User: How can a binder grip a surface where negatively charged aspartates, which are costly to pull out of water, lie among greasy aromatic rings? My target is a DUF7716 domain-containing protein from Actinomycetes, and my binder is a nanobody.

Target: MEMLLGRVLCTAGELPWTHALFAPPDSRFDDESLPVLVWDVDDVADGATDLPSQASVLGYEYVLGIDDVQSIVANARAQRPGATTADLLLAFQHYLARDAFVVWTR

Starting nanobody: EVQLVESGGGLVQPGGSLTLSCAASGFTFSSYKMAWYRQAPGKKRELVAGVSRFGTANYMDSVKGRFTISRDNAKNSVYLQMNSLRAEDTAVYYCAAGPVYGLSADYWGQGTLVTVSS

Structure prediction before any mutation:
Amino acid sequence: MEMLLGRVLCTAGELPWTHALFAPPDSRFDDESLPVLVWDVDDVADGATDLPSQASVLGYEYVLGIDDVQSIVANARAQRPGATTADLLLAFQHYLARDAFVVWTR
Amino acid sequence: EVQLVESGGGLVQPGGSLTLSCAASGFTFSSYKMAWYRQAPGKKRELVAGVSRFGTANYMDSVKGRFTISRDNAKNSVYLQMNSLRAEDTAVYYCAAGPVYGLSADYWGQGTLVTVSS
């Protein structure tokens, strides 16, 4: 399923937790308009590749499991109940850079 | 040597309960997602439940509300509490560890048999 990153973050809780997020190579994750793929890791073409056939052909790369995206968003919203898409992007970028949830002191 | 050792399987009547345990060794347990899979005779192995590095539990719809997955990083162990068991829950249950959920998990246990039968 092709989506924009901002949409993925805003609707994370409605996405299948068993799936993963894929993005074009060398993507910057500061842009809510980044085109991404939400796809079942086990739903691959014949030949048992680690990526869906369409993602592999387009050079998409694994980013993160959807359950982790959901945890990032849930953590961000627990700290800021009115978290905007921009807030969610910051939380997402922080997790990718630091391998840890963002901490917003208040 | 990496090991995942399941225990707690057995024969139980419909409506009954069992607790499965999985003891892990030989890797940094706290760095992995842990999951339970099951395989009924003649069927493909399927995901049942997963628990993230941070303790977030997720369930397949067929078991949601009846099963509870948990982990104890201090004991390098993951658990599956199974309640309200049904005949269709009969399977070999496997503990697995990986960075993502899926049949490509890095490490697998040998399995423990659960039989739900009157």

Reply: Comparing mutants with the incumbent, the best design so far, shows which chemistry suits each spot. All structures and binding changes here are computed, not measured. Numbering runs sequentially along each chain rather than by an antibody scheme.

User: What does changing the binder's tyrosine 101 to glutamate do?

Reply: Predicted affinity is far lower. Tyr101, in the CDR3 loop, rests against the target's Trp17 and Asp67 and hydrogen-bonds to the latter. The mutant has no reliable binding pose, probably because it loses the ring and brings a negative charge toward Asp67.

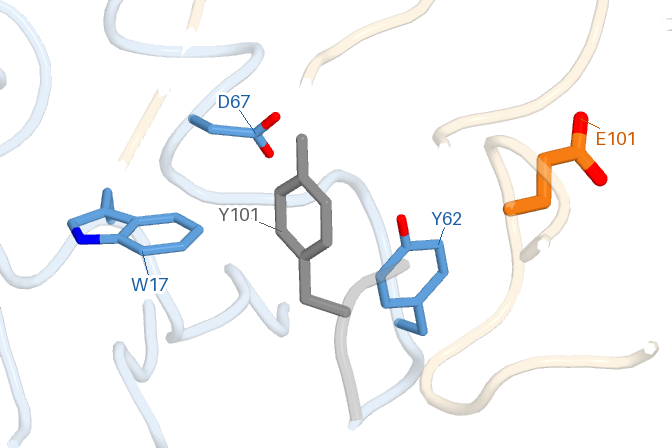
Tyrosine 101 (gray) to glutamate (orange), overlaid on the earlier pose, with target Trp17, Tyr62 and Asp67 in blue. Here and below, any dashes link polar atoms that lie close in one sampled model; the text goes by what most predictions agree on, which may be fewer bonds.

User: And lysine 33 to serine, in CDR1?

Reply: This mutant also has much lower predicted affinity. Lys33 forms salt bridges with the target's Asp67 and Asp68. Short, neutral serine cannot replace them, which may explain why the nanobody's placement becomes uncertain.

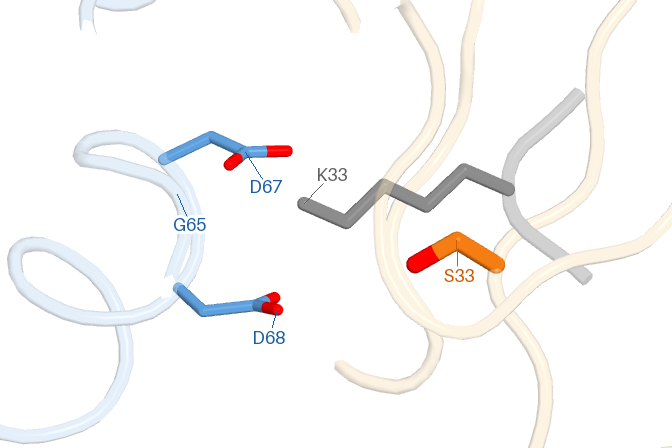
Lysine 33 to serine, with target Gly65, Asp67 and Asp68.

User: What about threonine 56 to valine, in CDR2?

Reply: Predicted affinity is higher, and this mutant becomes the incumbent. Valine swaps a hydroxyl for a methyl, but both residues only graze the target's Ser71, so the contacts do not explain the gain.

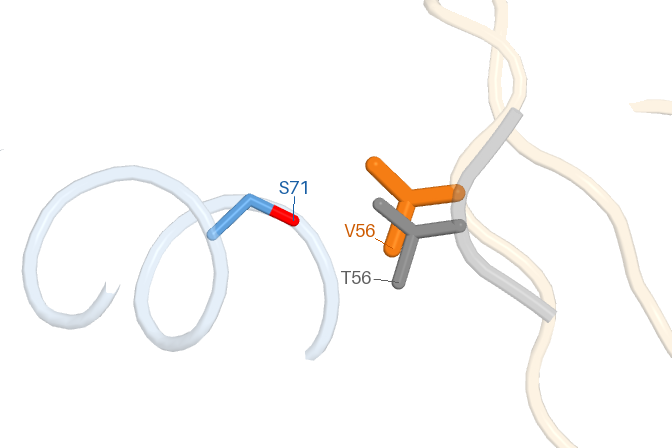
Threonine 56 to valine, beside target Ser71.

User: How does glycine 102 to serine fare?

Reply: It gives higher predicted affinity, so Ser102 joins Val56 in the incumbent. Glycine at this CDR3 position hardly reaches the target's Asp42, whereas serine hydrogen-bonds to it. A small hydroxyl is a natural partner for a carboxylate, and the new bond likely accounts for the gain.

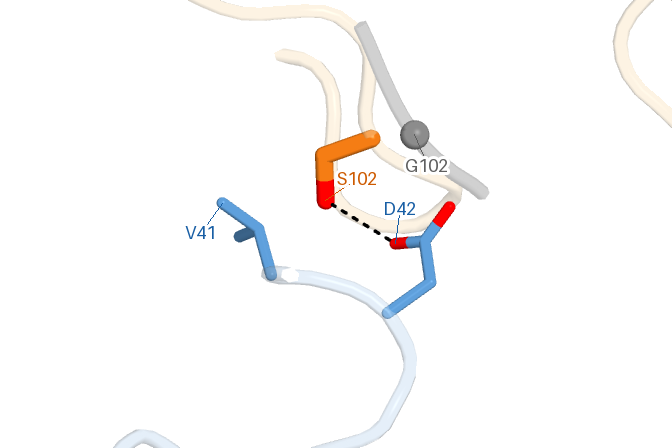
Glycine 102 to serine, with target Val41 and Asp42.

User: What happens on changing asparagine 58 to valine?

Reply: Predicted affinity is far lower. Either residue at this CDR2 position lies against the target's Trp17, but contacts vanish elsewhere. The binder's framework residues Leu47 and Met60 leave target Thr18 and Trp17 respectively, and its Tyr101 loses the hydrogen bond to target Asp67. Branched valine may disturb how the surrounding surface fits.

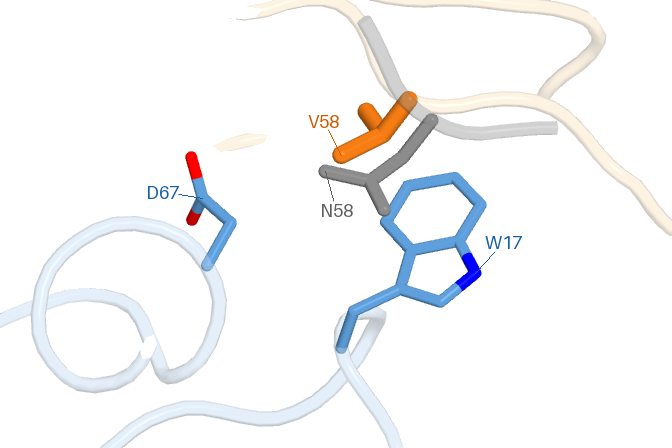
Asparagine 58 to valine, with target Trp17 and Asp67.

User: What about lysine 33 to tyrosine?

Reply: The result is much lower predicted affinity. The salt bridges to target Asp67 and Asp68 go, and no dependable pose emerges. Tyrosine is long and can donate a hydrogen bond, but that apparently cannot stand in for positive charge.

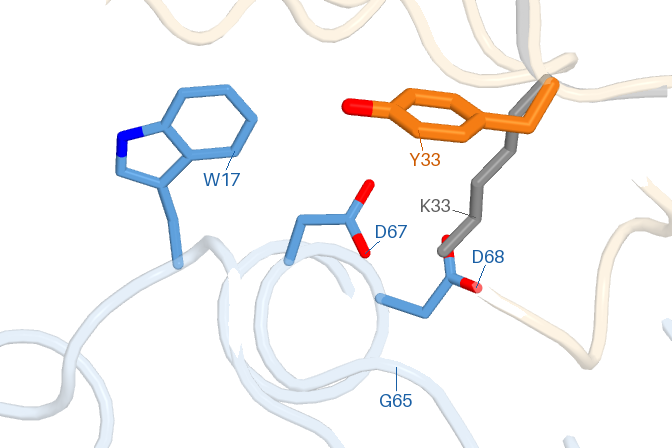
Lysine 33 to tyrosine, overlaid on the earlier pose, with target Trp17, Asp67 and Asp68.

User: Suppose proline 99 to isoleucine comes with tyrosine 101 to tryptophan?

Reply: Predicted affinity is essentially unchanged, so the incumbent stays. In CDR3, isoleucine skims the target's Tyr62 just as proline does. Tryptophan keeps tyrosine's contacts with target Trp17 and Asp67, including the hydrogen bond, and also reaches Thr18. Another aromatic seems acceptable, though the two substitutions could offset each other.

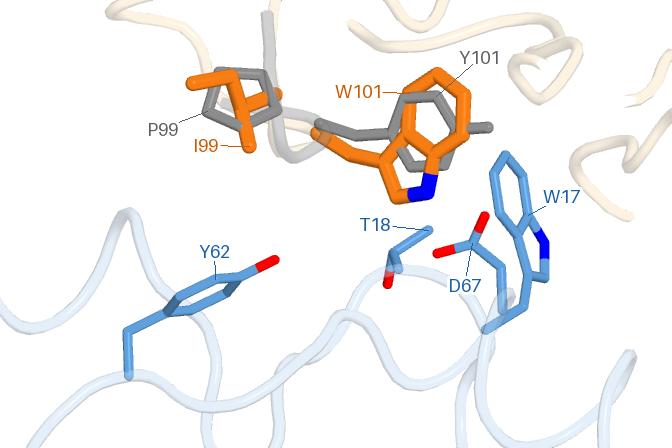
Proline 99 to isoleucine and tyrosine 101 to tryptophan, with target Trp17, Thr18, Tyr62 and Asp67.

User: And glycine 50 to tryptophan, in CDR2?

Reply: Predicted affinity comes out far lower. Gly50 makes only faint contact with the target's Trp17, and the mutant cannot be placed with confidence. There is probably no room for a bulky double ring.

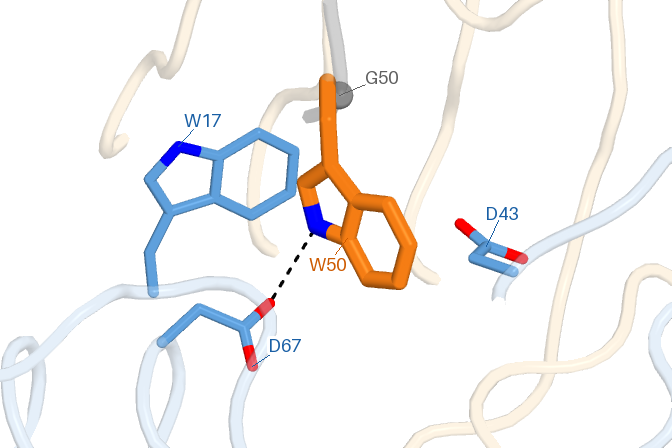
Glycine 50 to tryptophan, with target Trp17, Asp43 and Asp67.

User: What does tyrosine 101 to lysine do?

Reply: It leaves predicted affinity much lower. The pose moves, and lysine gives up the target's Trp17 and Asp67 to merely brush its Tyr62 and Leu96. The binder's Leu47, Val100 and Ser102 also lose their respective contacts with target Thr18, Tyr62 and Asp42. Even beside an aspartate, this position seems to need a ring more than a positive charge.

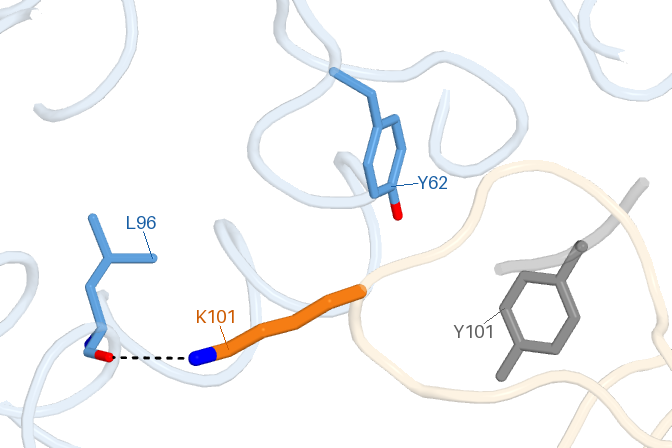
Tyrosine 101 to lysine, with the earlier binder overlaid on the mutant's pose, near target Tyr62 and Leu96.

User: How about lysine 33 to glutamate?

Reply: Again, predicted affinity is far lower. An acid replaces the partner of target Asp67 and Asp68, presumably turning attraction into repulsion, and no trustworthy pose results.

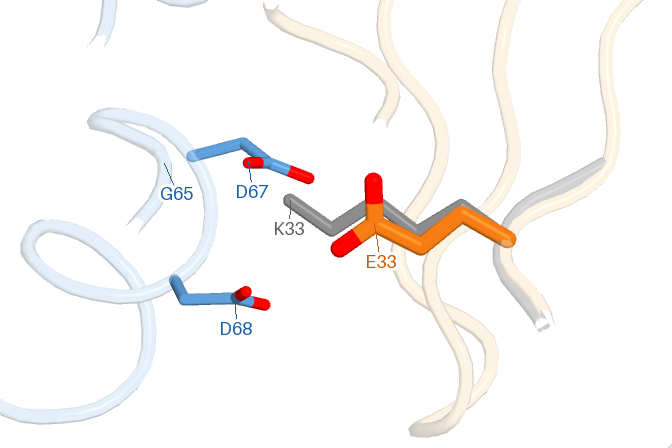
Lysine 33 to glutamate, overlaid on the earlier pose, with target Gly65, Asp67 and Asp68.

User: What of phenylalanine 54 to tryptophan together with tyrosine 101 to phenylalanine?

Reply: The pair has higher predicted affinity, and both substitutions enter the incumbent. In CDR2, Phe54 sits against the target's Tyr95 and Phe101. Tryptophan keeps those contacts, extends to target Asp99 and Ala100, and hydrogen-bonds to Tyr95. The binder's own Phe101 still lies against target Trp17 and Asp67, without tyrosine's hydrogen bond. The broader reach of Trp54 is a plausible cause, but neither substitution appears alone.

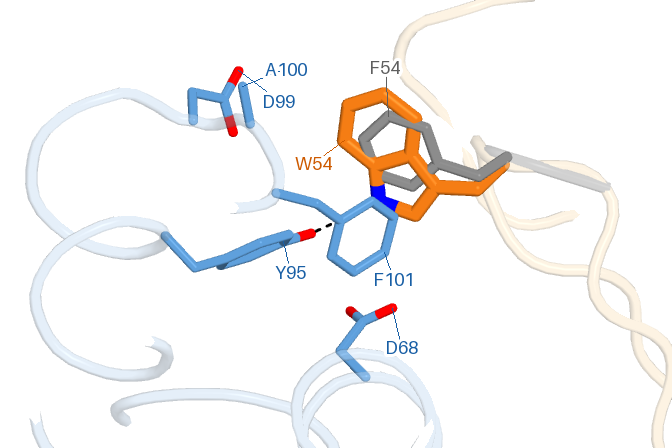
Phenylalanine 54 to tryptophan, with target Tyr95, Asp99, Ala100 and Phe101.

User: And serine 52 to arginine with tyrosine 59 to phenylalanine, both in CDR2?

Reply: Predicted affinity is much lower. In the incumbent, Ser52 sits at the fringe of target Asp67 and Asp68, and Tyr59 makes a backbone hydrogen bond to target Trp17. The mutant has no convincing pose. Phenylalanine could in principle keep a backbone bond, so crowding by arginine is a reasonable but unproven guess.

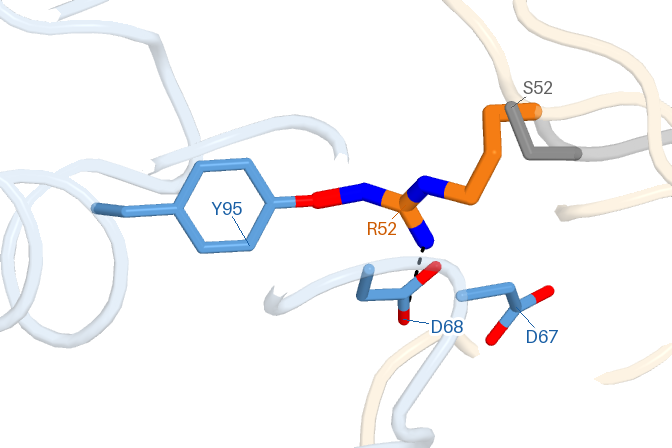
Serine 52 to arginine, with target Asp67, Asp68 and Tyr95.

User: What about arginine 53 to asparagine plus phenylalanine 101 to aspartate?

Reply: Together they make predicted affinity far lower. Arg53, in CDR2, forms a salt bridge with target Asp99 and a hydrogen bond with Tyr95. The mutant removes that charge, replaces the ring beside target Trp17 and Asp67 with an acid, and has no reliable placement. Either change could be responsible.

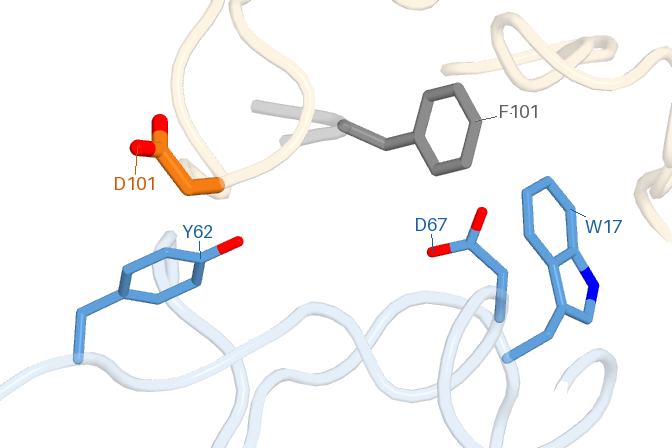
Phenylalanine 101 to aspartate, overlaid on the earlier pose, with target Trp17, Tyr62 and Asp67.

User: How do serine 52 to asparagine and serine 102 to aspartate fare together?

Reply: Their predicted affinity is far lower. Asn52 trades serine's slight contact with target Asp67 and Asp68 for a hydrogen bond to Ser71. Asp102 presses against target Val41 and Asp42 but loses serine's hydrogen bond. Elsewhere, the binder's Lys33 gains packing against target Asp67, while its Trp54 loses target Asp99. Repulsion between Asp102 and Asp42 may dominate, though the effects cannot be separated.

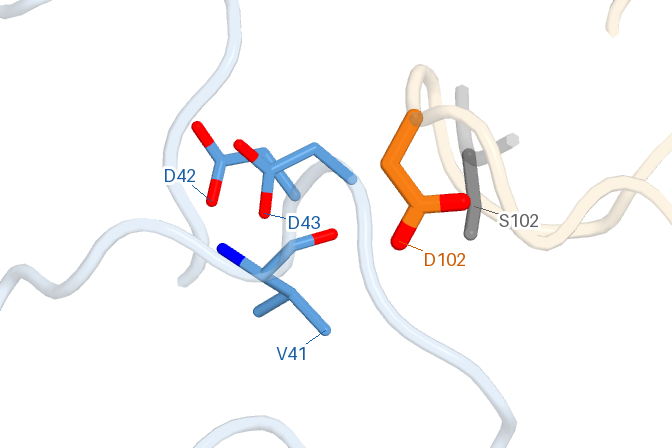
Serine 102 to aspartate, with target Val41, Asp42 and Asp43.

User: And arginine 53 to lysine with valine 56 to leucine?

Reply: Predicted affinity is lower. Lysine keeps the salt bridge to target Asp99 but lacks arginine's hydrogen bond to Tyr95, while leucine meets target Ser71 more fully than valine does. The missing bond may matter, but leucine could also contribute.

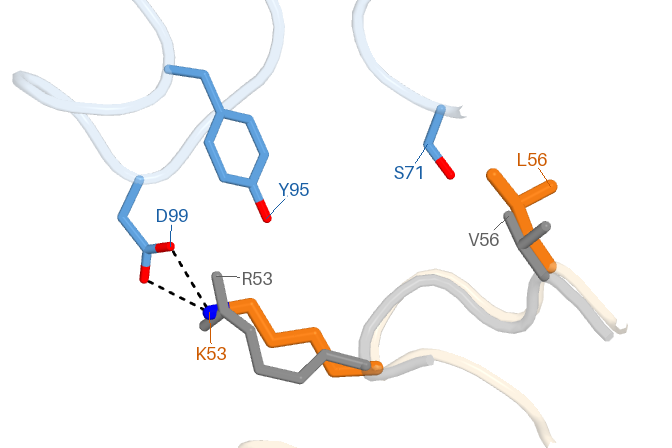
Arginine 53 to lysine and valine 56 to leucine, with target Ser71, Tyr95 and Asp99.

User: What does returning serine 102 to glycine do?

Reply: The reversal gives lower predicted affinity, so serine stays. Glycine only grazes the target's Val41 and Asp42, and the hydrogen bond to Asp42 disappears, which supports the idea that this bond helps.

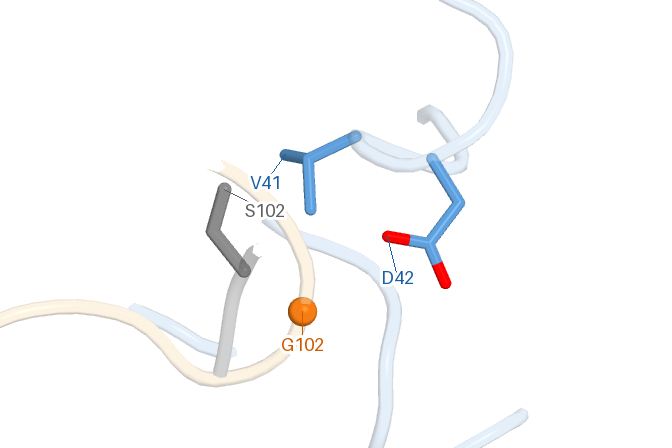
Serine 102 to glycine, with target Val41 and Asp42.

User: Which design is best overall?

Reply: It is the incumbent carrying threonine 56 to valine, glycine 102 to serine, phenylalanine 54 to tryptophan and tyrosine 101 to phenylalanine. Its predicted affinity is far higher than the starting nanobody's, and its interface is modelled with confidence.

Final nanobody: EVQLVESGGGLVQPGGSLTLSCAASGFTFSSYKMAWYRQAPGKKRELVAGVSRWGVANYMDSVKGRFTISRDNAKNSVYLQMNSLRAEDTAVYYCAAGPVFSLSADYWGQGTLVTVSS

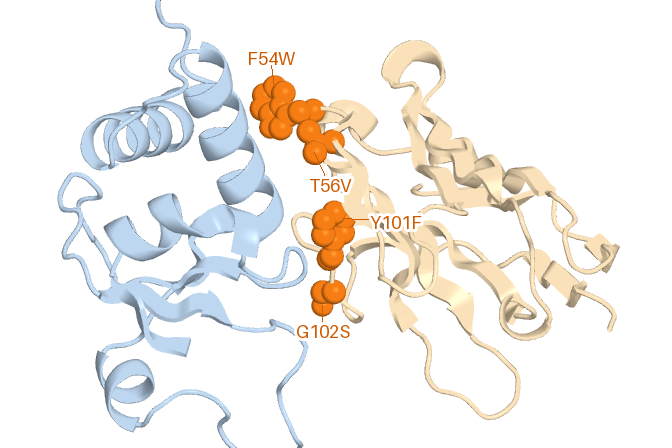
The final complex, with the target pale blue, the binder pale orange and side chains that differ from the start as orange spheres.

User: What does this target want from a binder?

Reply: The predictions favor positive charge at two specific places: Lys33 against target Asp67 and Asp68, and Arg53 against target Asp99 and Tyr95. They favor aromatic rings at two more: binder position 101 against target Trp17 and Asp67, and position 54 against target Tyr95 and Phe101, with phenylalanine and tryptophan respectively the best pairing seen. Serine at 102 suits target Asp42, and valine is preferred to threonine at 56.

Around these, the binder's Leu47, Asn58, Tyr59 and Met60 gather on target Trp17, while its Val100 and Leu103 meet target Tyr62 and Asp42. The predictions argue against replacing Lys33, either charge at 101, tryptophan's bulk at 50 and valine at 58. Less certainly, because the evidence comes from paired substitutions, they also disfavor larger residues at 52, replacing Arg53 and an acid at 102.